Fitting a nanobody to a BrnT family toxin

This site on a bacterial BrnT family toxin poses a mixed chemical problem. Hydrophobic side chains on its strands lie close to charged residues on a helix and the surrounding loops, so a binder has to cover a greasy surface without depriving polar groups of their partners. Every structure and effect described here is a computed prediction, plausible but untested by experiment.

Target sequence: MLFDWDEEKAKSNQAKHNVSFDEASSVFDDPLFLTFADPEHSLQERRFIIMGESAQGRLLVVAYTDRAETTRLISARLATRKERKAYESDL

Starting nanobody: EVQLVESGGGVVQPGGSLRLSCAASGFTISDYPMYWYRQAAGIERELIAYINMNGYTKYVDSVKGRFTISRDNSENTMYLQMNSLRAEDTGLYYCARADFGLDKETGEIVKSFHWGQGTLVTVSS

Folding the sequences together gives this model.
């Protein structure tokens, strides 16, 4: 899987959330990842959300869109406590 | 519209077997985490098994080794093979699709379920 992103968005995301897009890309290797379409109003590209554990062992929530040959990362942040509960398959 | 229809429940003696089916329509079952729950009289629904989009499966200890969850993507159907049935397995069995979305106010990921109507399993001598 090939990734790309806007470098200025990556810098601002790192400053705001303390998550690099390199780390965010590793979430796609979590065999237990959860993904769904974000029904955000967009006339050009559909946006998706993935939640999963990064290679650094952090649970992340990553926004992305599909391009023809790449996955474009838009934003990434740590999951909240409530989101971790939803990620875990307990009741 | 999303529908889940369970079938295959019935009356069976202890030690017997049943195979439950969950026919899905309005969505592709391999695109969502899918679950089997059961509800005995007077008790809340309890998770018994699930299968993730990647085919990873998990079972609660009380059914591990006796129950097998599977799916047939060409039939858009999930199954629960139940072997070595016991009286405590009696209950109403539900399949469920997990839905994930964003909370409109907080932006946090939330999980909810679409449920079937259930199929009754009675294990009695």
């Amino acid at each position: 899987m090939l990734f790309d992103w806007d470098e200025e968005k990556a810098k601002s995301n790192q400053a705001k959330h303390n998550v690099s897009f390199d780390e965010a890309s590793s979430v796609f290797d979590d065999p237990l990842f959860l993904t769904f379409a974000d029904p955000e109003h967009s006339l050009q590209e559909r946006r998706f959300i993935i939640m999963g554990e990064s290679a650094q062992g952090r649970l992340l929530v990553v926004a992305y869109t599909d391009r023809a040959e790449t996955t474009r990362l838009i934003s990434a942040r740590l999951a909240t406590r409530k989101e971790r509960k939803a990620y875990e398959s307990d009741l | 519209e999303v529908q889940l229809v369970e079938s295959g429940g019935g009356v069976v003696q202890p030690g017997g077997s049943l195979r439950l089916s969950c026919a899905a329509s309005g969505f592709t079952i391999s695109d969502y985490p899918m679950y089997w729950y059961r509800q005995a009289a007077g008790i809340e629904r309890e998770l018994i098994a699930y299968i993730n989009m990647n085919g990873y499966t998990k079972y609660v200890d009380s059914v591990k080794g006796r129950f097998t969850i599977s799916r047939d993507n060409s039939e858009n159907t999930m199954y629960l093979q139940m072997n070595s049935l016991r009286a405590e397995d009696t209950g109403l069995y539900y399949c469920a699709r997990a839905d994930f979305g964003l909370d409109k106010e907080t932006g946090e990921i939330v999980k909810s379920f679409h449920w079937g109507q259930g199929t009754l399993v009675t294990v009695s001598s």

Numbering runs sequentially along each chain and follows no antibody scheme. Each step mutates the best nanobody so far, which we call the template.

We begin with Tyr56Leu/Glu108Asp. Binder Tyr56, in CDR2, rests on target Leu32, while Glu108, in CDR3, hydrogen bonds to target Thr80 and lies against Glu83. Swapped into the template, the pair is predicted to impair binding. The model cannot place this variant reliably, so there are no contacts to explain the loss, and the starting design stays.

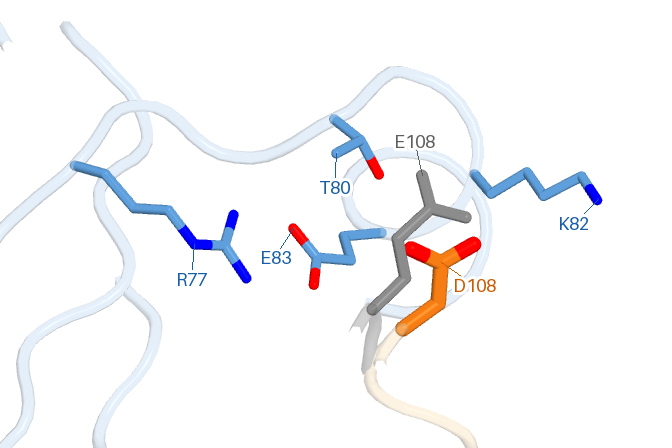
Glu108Asp is shown with the old side chain in gray, the new one in orange, and target Thr80, Lys82 and Glu83 in blue. Here and below, any dashes link polar atoms that lie close in one sampled model; the discussion ignores those that don't recur across predictions.

Next is Asn52Arg/Leu102Arg. In CDR2, Asn52 only grazes the target's Pro31 to Phe33, and in CDR3, Leu102 sits on target Phe36 and Ile49. The double mutation enhances predicted affinity and becomes the template. Arg52 hydrogen bonds to the backbone of target Leu32 and Tyr87 and leans on Leu34. Arg102 forms a salt bridge with target Asp38 and meets His41, though it comes near the like charge of Arg77. Both arginines find polar partners, so either could account for the gain.

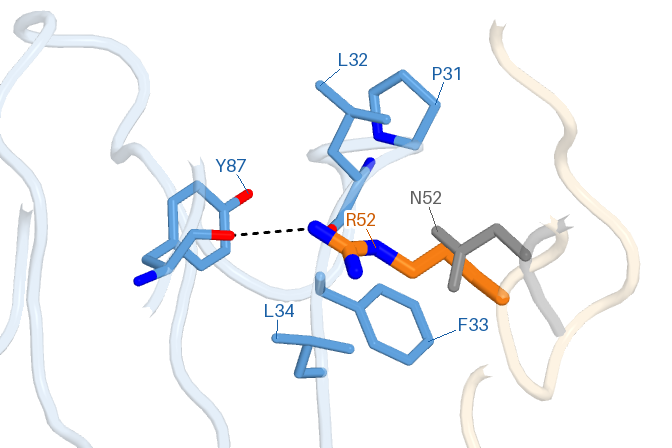
Asn52Arg is shown with target Pro31, Leu32, Leu34 and Tyr87.

Arg102Trp replaces the arginine paired with target Asp38 by a large aromatic residue. With this mutation, the modelled nanobody binds less readily. Tryptophan still hydrogen bonds to target Asp38 and also touches Ile49, which suggests that a neutral donor and extra hydrophobic surface do not repay the lost salt bridge. Arg102 stays.

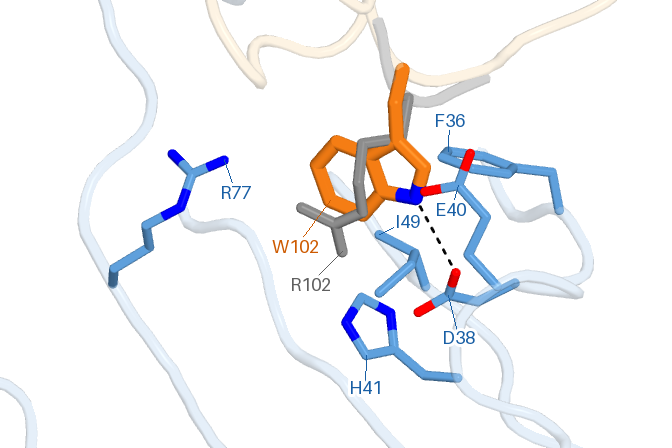
Arg102Trp is shown among target Asp38, His41, Ile49 and Arg77.

Tyr50Ala/Tyr56Arg changes two CDR2 tyrosines, the first lying on target Leu91 and the second on target Pro31 and Leu32. This variant's affinity is estimated to be far lower than the template's. No dependable binding arrangement emerges. Taking two rings off hydrophobic partners is a plausible cause, but we cannot divide the blame.

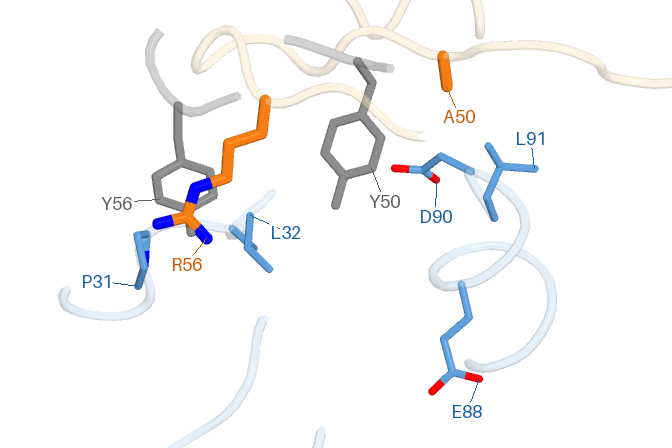
Tyr50Ala/Tyr56Arg is shown with target Pro31, Leu32 and Leu91.

Met53Gln/Lys111Arg follows. Met53, in CDR2, lies across target Leu34 and Thr35, and Lys111, in CDR3, touches target Ala86 and hydrogen bonds to its backbone. In the model, the pair seems favorable to binding, and both mutations are carried forward. Gln53 hydrogen bonds to the backbone of target Thr35, while Arg111 keeps lysine's contacts and adds a hydrogen bond to target Ser89. Either new bond may help, evidently enough to outweigh binder Ile109 leaving target Met51.

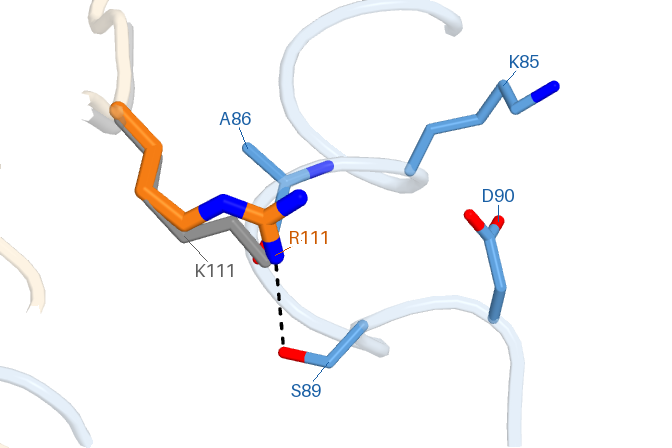
Lys111Arg is shown beside target Lys85, Ala86, Ser89 and Asp90.

Arg52Ser shortens the side chain that bonds to the backbone of target Leu32 and Tyr87. Introduced into the template, it boosts computed binding and is kept. Ser52 hydrogen bonds to the backbone of target Pro31 and still touches Leu32. Binder Gln53, Asn54 and Ile109 now meet target Leu34, Phe33 and Met51 respectively, although some contacts with target Ser89 and Leu91 go. A small polar residue probably lets CDR2 settle more snugly than arginine allows.

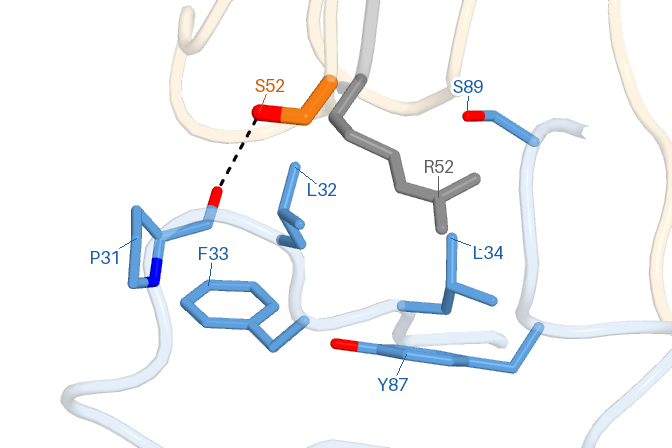
Arg52Ser is shown with target Pro31, Leu32, Phe33 and Tyr87.

Gln53Asn/Ile109Val trims a carbon from each of two side chains. Gln53 holds the backbone of target Thr35, and Ile109, in CDR3, nestles among target Phe36, Met51, Val61 and Glu83. The mutations sharply reduce predicted affinity. The nanobody shifts, and Asn53 merely brushes target Phe33, whereas Val109 keeps all of isoleucine's partners. That points toward the shorter amide falling short of the strand, though it does not clear the valine.

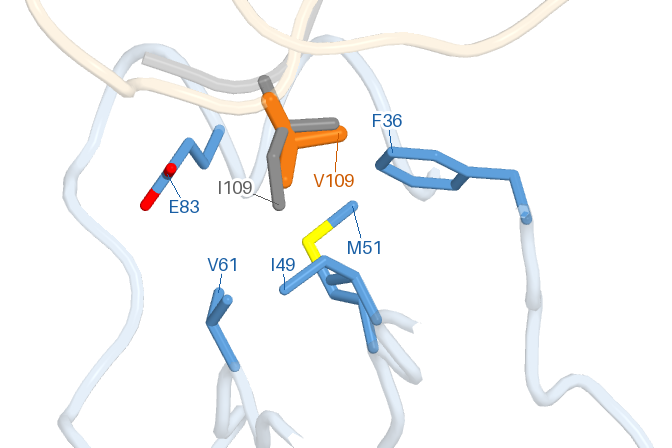
Ile109Val is shown among target Phe36, Met51, Val61 and Glu83.

Arg102Asn puts a short, neutral amide where arginine reaches target Asp38 and His41. The nanobody is now expected to bind much less readily. Asn102 makes only glancing contact with target Phe36, apparently supplying neither the charge nor the reach to engage the aspartate.

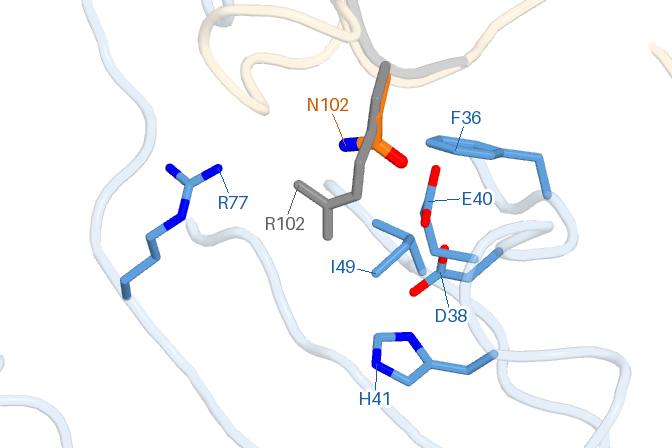
Arg102Asn is shown with target Phe36, Asp38 and His41.

Gln53Trp brings an indole to the position that rests on target Leu34 and bonds to the Thr35 backbone. The estimated affinity falls far below the template's. Trp53 lies on target Phe33 instead, and binder Ser52 loses its hold on target Pro31 and Leu32. The bulky ring seems to cost both glutamine's backbone bond and its neighbor's.

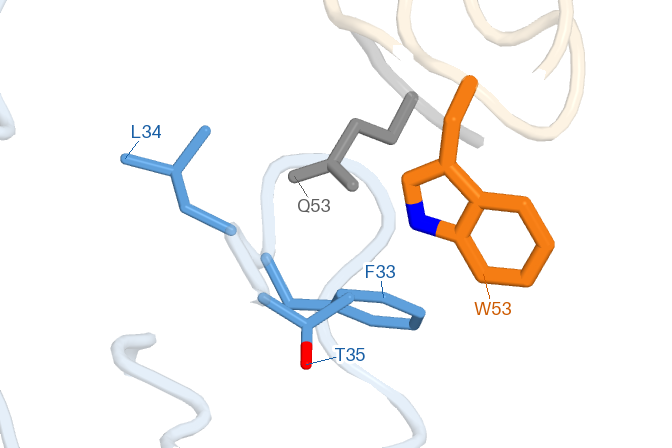
Gln53Trp is shown beside target Phe33, Leu34 and Thr35.

Arg102Lys/Glu108Asp preserves both charges. In the template, Arg102 pairs with target Asp38, and Glu108 bonds to target Thr80 while touching Lys82 and Glu83. The combination appears unfavorable to binding in the model. Lys102 retains the salt bridge but trades target His41 for Ile49, and Asp108 loses the Thr80 bond and sits near the negative charge of target Glu83. Side chain shape probably matters as well as charge, at one position or both.

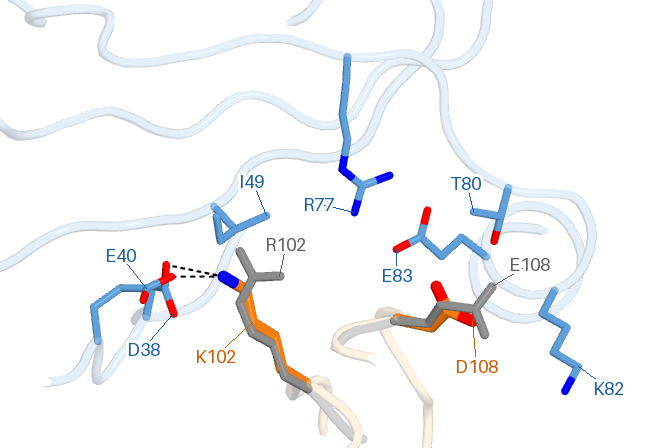
Arg102Lys/Glu108Asp is shown with target Asp38, Ile49, Thr80 and Glu83.

Ser52Ile/Arg102Met places hydrophobic residues where serine bonds to the backbone of target Pro31 and arginine pairs with target Asp38. Swapped into the template, they are predicted to impair binding severely. Ile52 touches target Pro31 and Leu34, Met102 finds no lasting partner, and the nanobody shifts, breaking the bond from its Gln53 to target Thr35. Neither new side chain can replace the polar interaction it removes, which is the likely trouble.

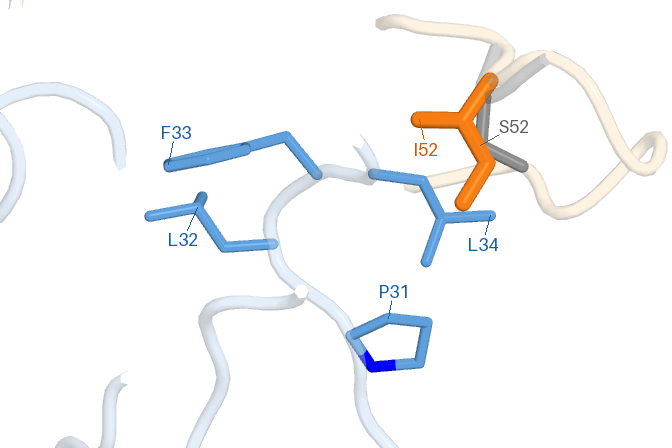
Ser52Ile is shown near target Pro31, Leu32 and Leu34, with the old binder laid onto the new pose.

Tyr50Glu/Lys58Asn alters the part of CDR2 facing the target's C-terminal tail. Tyr50 touches target Ser89, and Lys58 hydrogen bonds to that serine and to the backbone of target Leu91. The pair is about neutral for predicted affinity, and the template is unchanged. Glu50 now bonds to target Ser89, and both new residues touch Leu91, so one way of holding the tail may simply replace another.

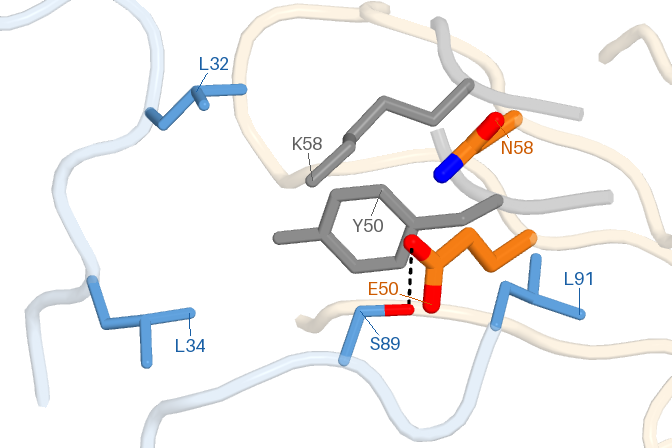
Tyr50Glu/Lys58Asn is shown with target Leu32, Ser89 and Leu91.

Lys58Gly/Arg102Leu removes the lysine bonded to the target's tail and returns the partner of target Asp38 to its starting leucine. So mutated, the nanobody is computed to bind far less readily. Gly58 makes no stable contact, and Leu102 goes back to target Phe36 and Ile49. That hydrophobic contact apparently cannot make up for polar bonds lost in two places, though their separate costs are unknown.

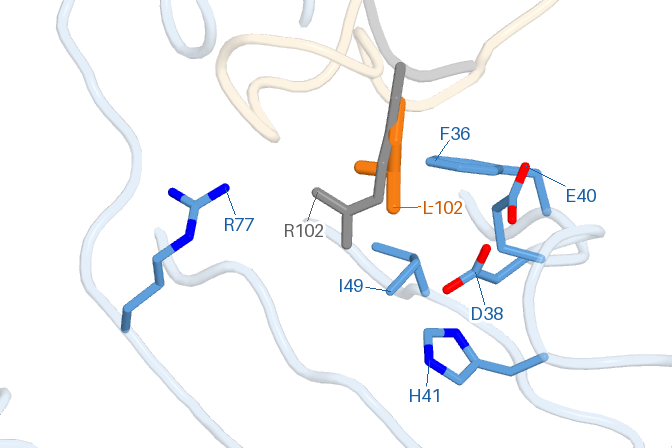
Arg102Leu is shown among target Phe36, Asp38, His41 and Ile49.

Lys58Gly/Ile109Val combines the same removal, opposite target Ser89 and Leu91, with a smaller residue against target Phe36, Met51 and Val61. Affinity is estimated to be much lower than the template's. Val109 again keeps its partners, but Gly58 holds nothing, the nanobody shifts, and its Ser52 loses the bond to target Pro31. Releasing the tail may loosen CDR2, although neither mutation is tested alone.

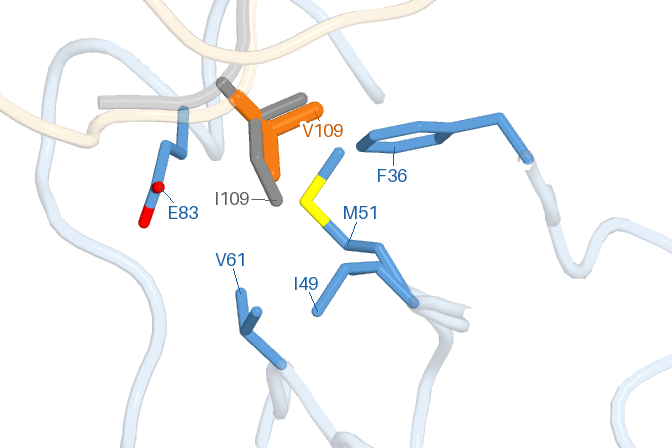
Ile109Val is shown with target Phe36, Ile49, Met51 and Val61.

Gln53Thr/Gly107Asn changes the glutamine on target Leu34 and Thr35, along with a CDR3 glycine that scarcely reaches target Glu83. In the model, this looks strongly unfavorable to binding. The nanobody docks differently, with Thr53 against target Phe48 and bonded to Asp66, and Asn107 just skimming target Arg77. These contacts probably reflect the loss of the original fit, which either mutation could cause.

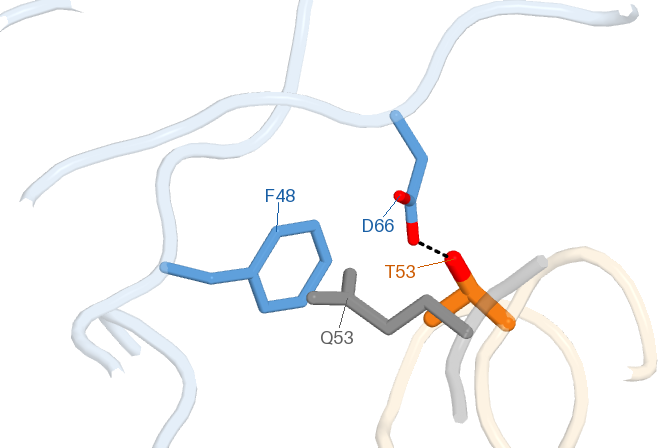
Gln53Thr is shown with target Phe48 and Asp66, with the old binder laid onto the new pose.

Gln53Ile exchanges the amide bonded to the backbone of target Thr35 for a branched hydrocarbon. Placed in the template, it greatly impairs predicted binding. Ile53 has only faint contact with target Phe33 and Thr35. Its side chain cannot hydrogen bond, and it presumably lacks the reach that lets both methionine and glutamine lie on target Leu34.

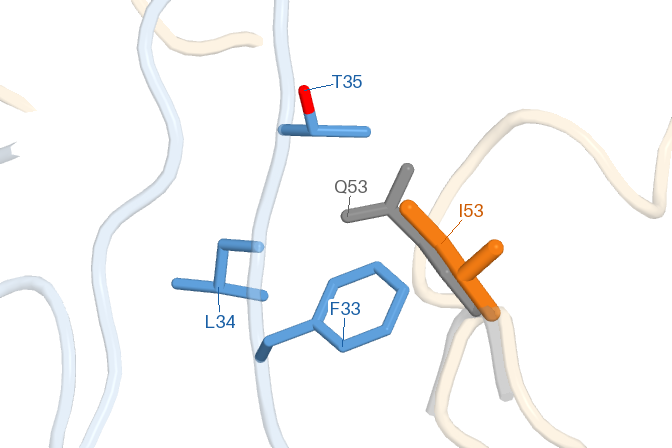
Gln53Ile is shown beside target Phe33, Leu34 and Thr35.

The best design overall is the template established by Arg52Ser. It carries Asn52Ser/Met53Gln/Leu102Arg/Lys111Arg relative to the starting nanobody, is predicted to bind far better, and has a confidently modelled interface.

Final sequence: EVQLVESGGGVVQPGGSLRLSCAASGFTISDYPMYWYRQAAGIERELIAYISQNGYTKYVDSVKGRFTISRDNSENTMYLQMNSLRAEDTGLYYCARADFGRDKETGEIVRSFHWGQGTLVTVSS

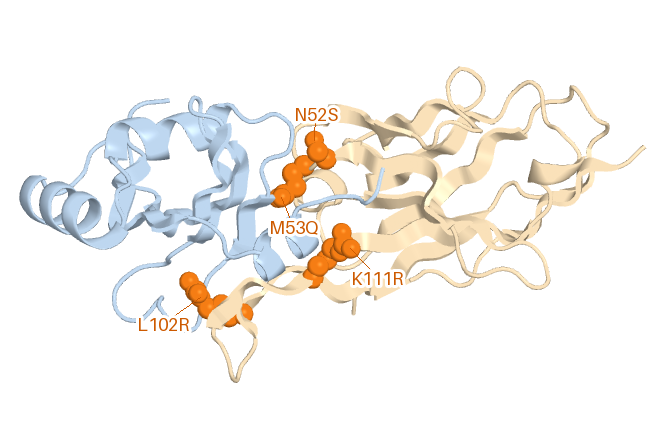
The final complex is shown with the target in pale blue, the binder in pale orange, and the side chains that differ from the start as orange spheres.

For this target, the predictions favor a hydrophobic center surrounded by accurately placed polar groups. Binder Phe100 and Ile109 supply that center, covering target Leu34, Phe36, Met51 and Val61. Phe100 is never varied, and valine at 109 appears only in pairs, both much poorer, so keeping both original residues is prudent. The clearest preferences, each backed by single mutations, are a small serine at binder position 52 against the backbone of target Pro31, a long glutamine at 53 reaching the backbone of target Thr35, and an arginine at 102 paired with target Asp38.

At the rim, the evidence comes from paired mutations and is softer. It favors binder Tyr56 over target Pro31 and Leu32, Glu108 within reach of target Thr80, Arg111 along target Ala86 and Glu88, and a hydrogen bond to the target's tail from binder position 50 or 58. The predictions argue against bulky, branched or shortened residues at binder position 53, uncharged residues at 102, glycine at 58, and trading a well placed polar bond for more hydrophobic surface.